The target is SdiA, a LuxR family quorum-sensing regulator from Rhodobacterales: MRDPIIAWGFSTIGLARWSEIDLPDPFNILGQARDFGMLYGLCVSCGPMKSRTIASATRGDREFTDDEISQFSDLISRLHEFTEPPRSLTEAQIEALRCIAEGDRHAAAAARLNISESALKARLTAARTALLARTTAEAIQRARDYRLL

The starting design is a 79-residue minibinder: MKLFLPPGIDPSKSIVVEIPLKDLGKEVNAKSDDEAIEYIRKILIKIGYPPKKAQIIETDDGIPILVLQFNEENLKKKR

The site is an exposed β-strand of the target, around Ser56 and Thr58, beside a helix that presents Phe72, Leu75, Leu79 and Phe82. The binder pairs its first strand with the target's strand and lays its helix against the target's helix, while its N-terminal loop reaches target Phe36 and Met38. All structures and binding outcomes here come from computation, with nothing measured by experiment.

The first trial, P11A with I47E, ranks worse than the starting design. Binder Ala11 keeps the backbone hydrogen bond to target Gly60 but loses the proline's contact with Gly37. Binder Glu47 still lies against target Arg78 and Phe82 and adds a salt bridge to the arginine, which may not repay the cost of putting a charge beside an aromatic ring.

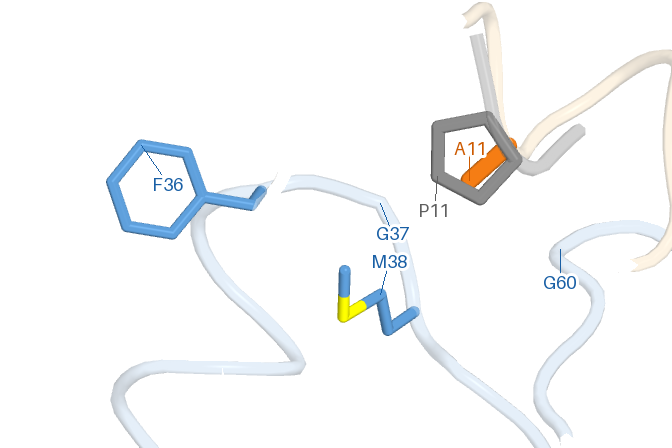
P11A near target Gly37 and Gly60, with the old side chain gray, the new one orange and target residues blue. Only one of the repeated predictions is pictured each time, with dashes for its possible hydrogen bonds; some don't hold up in repeat predictions, and the text doesn't count them.

V17I with I43F leaves the ranking about the same. Binder Ile17 covers target Ala57 and Phe72 as valine did. In the binder's helix, Phe43 adds target Arg78 to its contacts with Leu79 and Phe82, but binder Ile47 loses Phe82. The extra bulk seems only to redistribute the packing.

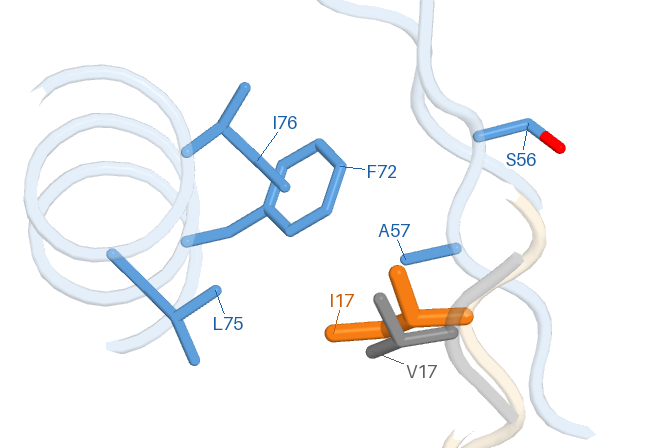
V17I beside target Ala57 and Phe72.

The combination of L21K, L24G and F70V is a large predicted loss. No reliable binding mode emerges, so only the old contacts offer clues. Binder Leu24 rested on target Leu79, and binder Phe70 on target Leu75; shrinking both plausibly strips hydrophobic cover from the target helix. Binder Leu21 had no stable contact.

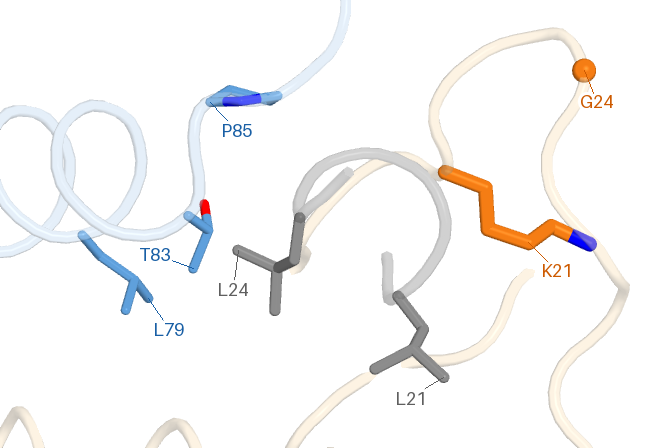
L24G and L21K overlaid on the earlier pose, near target Leu79, Thr83 and Pro85.

I43W with L75S is strongly disfavored by the calculation. Again the complex cannot be placed with confidence. Tryptophan may be too large for the spot binder Ile43 occupied against target Leu79 and Phe82. Serine, meanwhile, removes a nonpolar binder side chain that grazed target Glu68, Gln71 and Leu75.

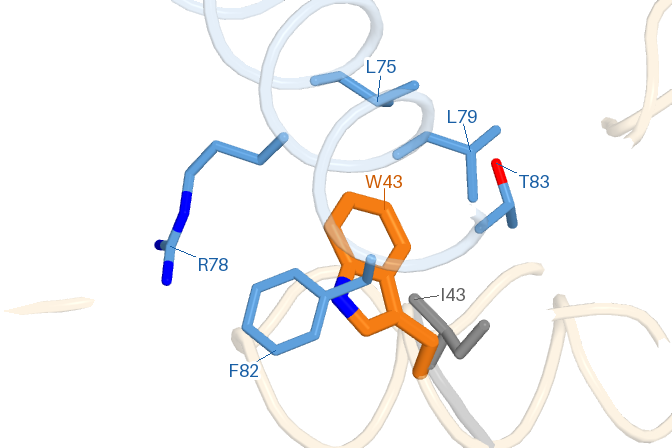
I43W overlaid on the earlier pose, near target Leu79 and Phe82.

Pairing I15L with E72D gives a predicted loss. Binder Leu15 keeps target Phe64 but exchanges Arg59 for Ala57, and binder Asp72 forms its salt bridge with target Arg59 instead of Arg62. These exchanges do not clearly explain the result, though leucine generally suits a strand less well than β-branched isoleucine.

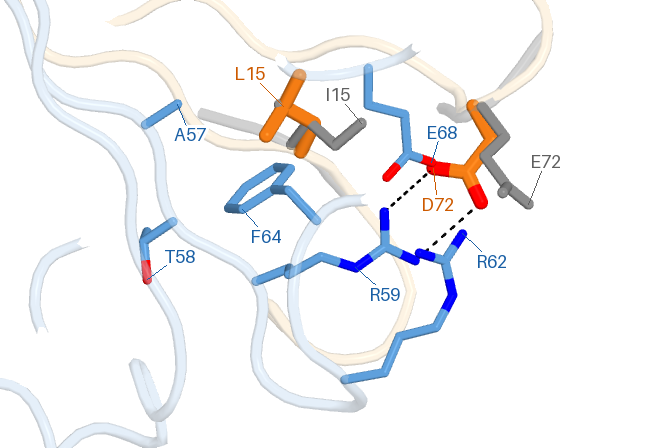
I15L and E72D among target Ala57, Arg59, Arg62 and Phe64.

P11A returns with D23K, and the ranking is essentially unchanged. Binder Ala11 again loses target Gly37, while binder Lys23 touches target Ser51 where aspartate touched Thr53. This points toward I47E as the problem in the first trial, unless the lysine is masking a cost of the alanine.

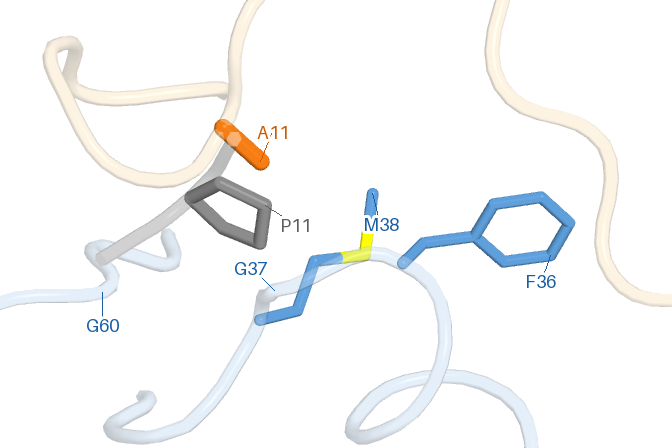
P11A beside target Gly37, Met38 and Gly60.

With K46R and L75Y, the design ranks worse. Binder Arg46 stays on target Phe82. Binder Tyr75 makes fuller contact than leucine did, lying against target Glu68 and Phe72 and hydrogen bonding to the Glu68 backbone. Farther away, however, binder Leu3 and Leu5 lose target Trp18 and Phe36, respectively, which may outweigh the local additions.

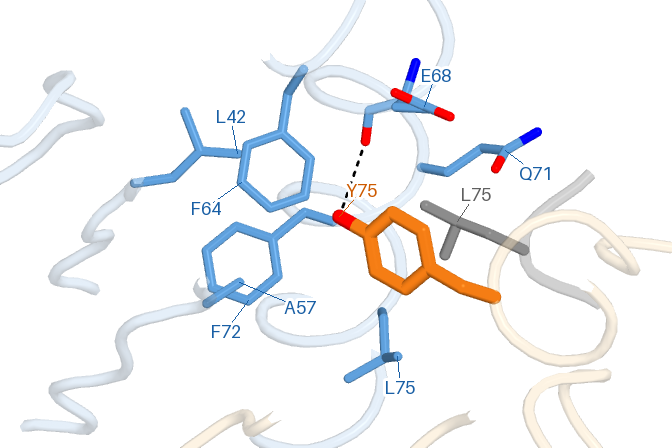
L75Y beside target Glu68, Gln71 and Phe72.

E18Q with D23N is favored by the calculation. Binder Gln18 preserves the backbone pairing with target Ser56. Binder Asn23 leaves target Thr53 for Phe10 and Ile54, forming a backbone hydrogen bond with Ile54 that extends the pairing. Binder Leu75 also settles onto target Gln71 and Phe72. Shedding negative charge may help the binder approach the nonpolar strand edge, though the two effects cannot be separated. Both mutations carry forward in the best design so far.

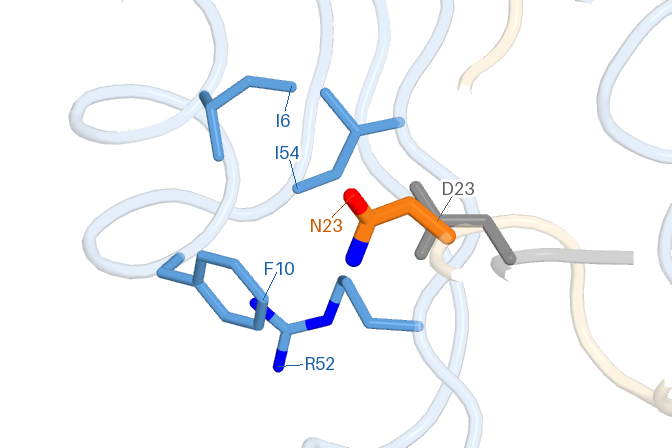
D23N near target Phe10 and Ile54, with the old binder overlaid on the new pose.

P20V with L66I brings no appreciable change in rank. Unlike proline, valine has a backbone NH, and binder Val20 hydrogen bonds to target Ile54 while keeping the contact with Ile6. But binder Asn23 loses its own bond to Ile54, so the interaction merely moves. Binder position 66 has no stable target contact with either residue.

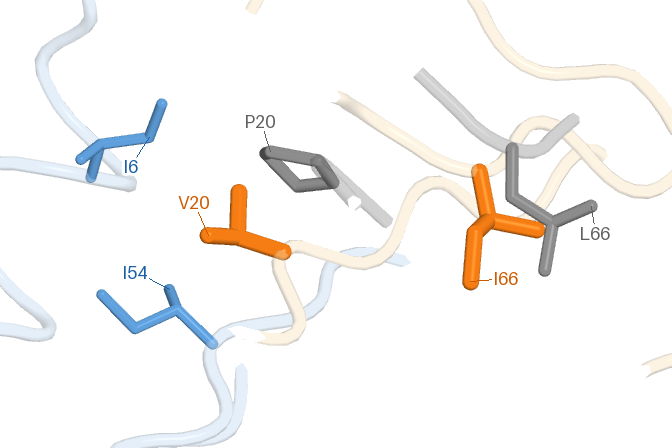
P20V and L66I, with target Ile6 and Ile54.

P20E, L24V and L44F together rank far worse. Binder Glu20 also bonds to the backbone of target Ile54, but gives up the nonpolar contact with Ile6. Binder Val24 moves from target Leu79 to Thr83. Binder Phe44 spreads from target Leu75 onto Leu79, and nearby binder Lys46 loses Phe82, suggesting disturbed packing between the helices.

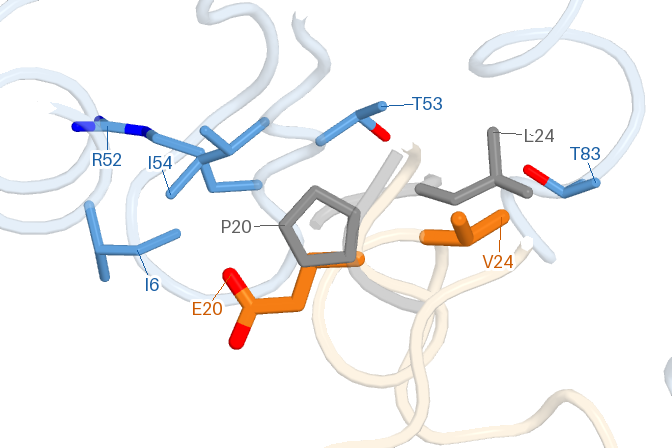
L24V and P20E near target Ile6, Ile54 and Thr83, with the old binder overlaid on the new pose.

The calculation disfavors P20G with D61E and L75I. Binder Gly20 has no side chain to offer target Ile6, and binder Glu61 only brushes target Arg2, where aspartate made a salt bridge. Binder Ile75 loses target Phe72 and scarcely reaches Gln71. Contact thins at every mutated position, so any could contribute.

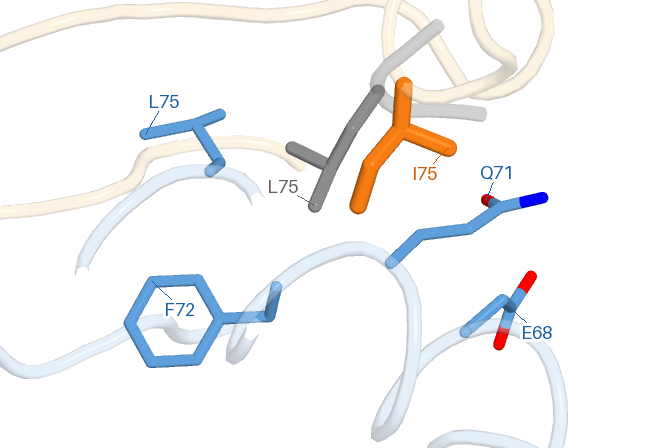
L75I beside target Gln71 and Phe72.

I9F, P20V and L75F yield a predicted gain. The pose shifts, and binder Val20 lies against target Ile6 and Ile54, again taking over the backbone bond from binder Asn23. Binder Phe75 keeps target Gln71 and Phe72 and adds target Leu75, while binder Phe9 makes no lasting contact. Since P20V brought no gain earlier, the ring at 75 is a plausible contributor. Tyrosine there accompanied a loss, but it carries a hydroxyl and came with different mutations. This variant becomes the best design so far, with all three changes retained.

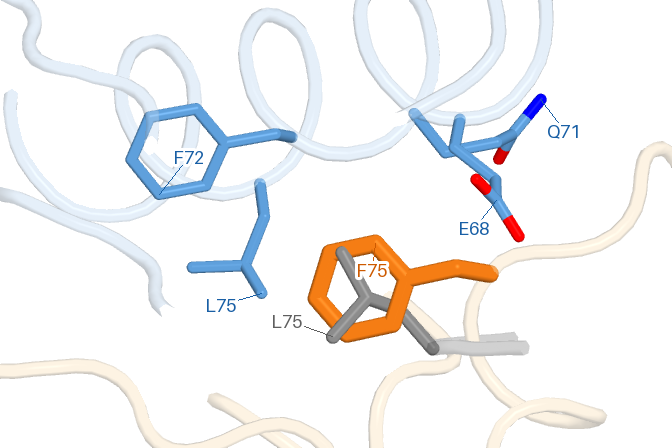
L75F among target Gln71, Phe72 and Leu75.

A36V with K52I ranks level with the best design so far. Neither binder position, one in the helix and one in the second strand, holds a contact with the target before or after, so the added hydrophobic surface has no evident partner.

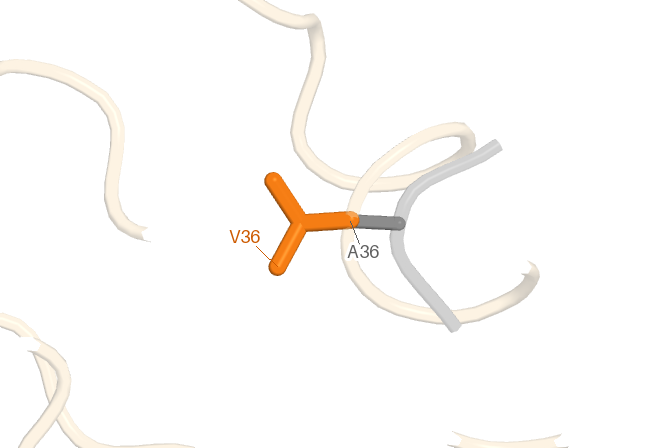
A36V, with no target residue close enough to be drawn.

For L3R, P11R and D61F, the result is a predicted loss. Binder Arg3 loses the contact leucine had with target Ile29. Binder Pro11 nestled against target Gly37, Met38, Thr58 and Arg59 and bonded to the Gly60 backbone; arginine replaces all this with a hydrogen bond to the Phe36 backbone. Binder Phe61 gains packing on target Arg2, but long, charged side chains appear ill suited to the N-terminal loop's contacts.

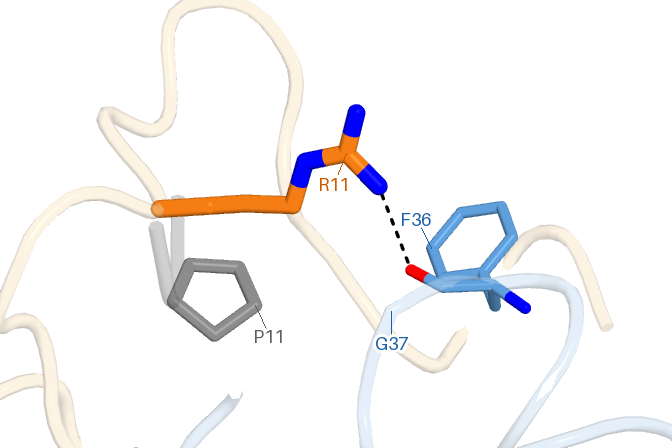
P11R near target Phe36 and Gly37, with the old binder overlaid on the new pose.

I19V with V20L is heavily disfavored. Although both substitutions look conservative, no dependable pose is found. Binder Ile19 reached target Ala55 and Ile76, which the shorter valine may fail to do. Leucine at binder position 20 gives up valine's β-branching and may fit poorly against target Ile6 and Ile54.

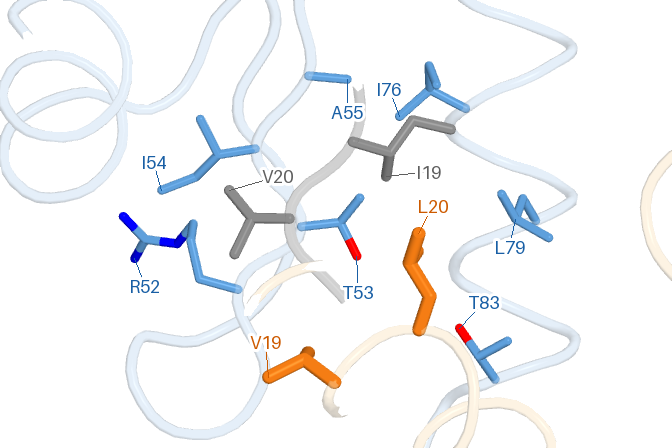
I19V and V20L overlaid on the earlier pose, near target Ile54, Ala55 and Ile76.

L66I with F70Y ranks better. Binder Ile66 remains without a stable target contact, and binder Tyr70 rests on target Leu75 just as phenylalanine did. Elsewhere, binder Met1, Leu3 and Lys22 gain target Trp18, Phe36 and Lys50, respectively, while binder Pro11 loses Gly37, Arg59 and Gly60. Contacts at the mutated positions do not explain the gain, which may be indirect. Both mutations are kept.

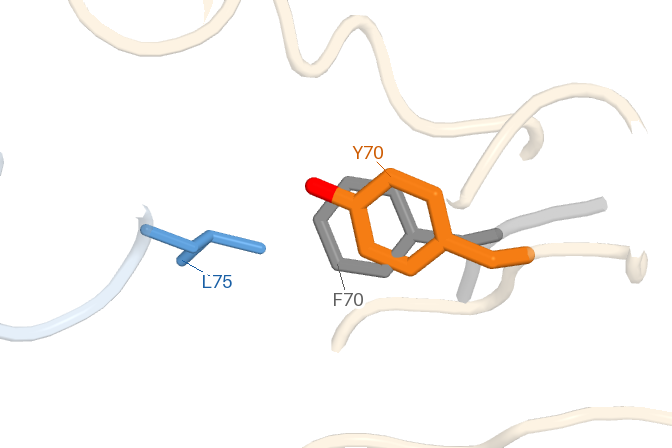
F70Y beside target Leu75.

That variant is the best overall. It carries I9F, E18Q, P20V, D23N, L66I, F70Y and L75F, has a confidently predicted interface, and ranks far better than the start: MKLFLPPGFDPSKSIVVQIVLKNLGKEVNAKSDDEAIEYIRKILIKIGYPPKKAQIIETDDGIPIIVLQYNEENFKKKR

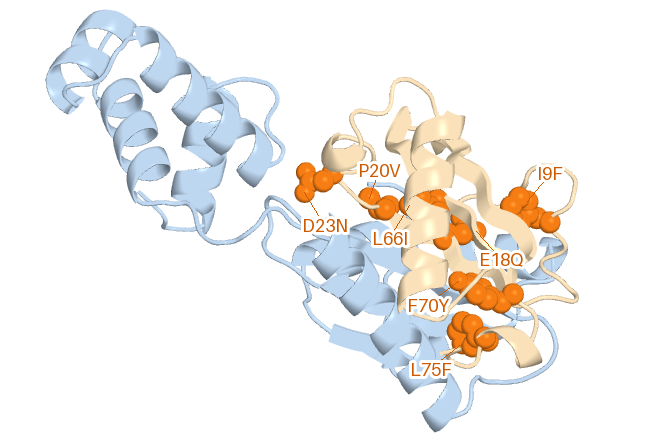
The final complex, with the target pale blue, the binder pale orange and side chains that differ from the start as orange spheres.

The predictions favor a binder that pairs with the target's strand and covers the neighboring helix with well-fitted nonpolar side chains. Binder Val16, Gln18 and Val20 supply backbone bonds to target Thr58, Ser56 and Ile54, with β-branched residues at binder positions 15, 17, 19 and 20 providing the packing. Along the target's helix, Leu75, Leu79 and Phe82 are met by aliphatic residues at binder positions 40, 43, 44 and 47 and by aromatic rings at 49 and 70. Phenylalanine at binder position 75 suits target Phe72, neutral asparagine suits binder position 23, and a nonpolar N-terminal loop covers target Trp18, Phe36 and Met38.

The predictions argue against charge at binder positions 3, 11, 20 and 47, shrinking the side chains at 19, 24 and 70, and tryptophan at 43. Because every trial combined mutations, these preferences are inferences about groups of changes. A new salt bridge or hydrogen bond is not enough to secure a predicted gain, particularly when nonpolar packing is lost along with it.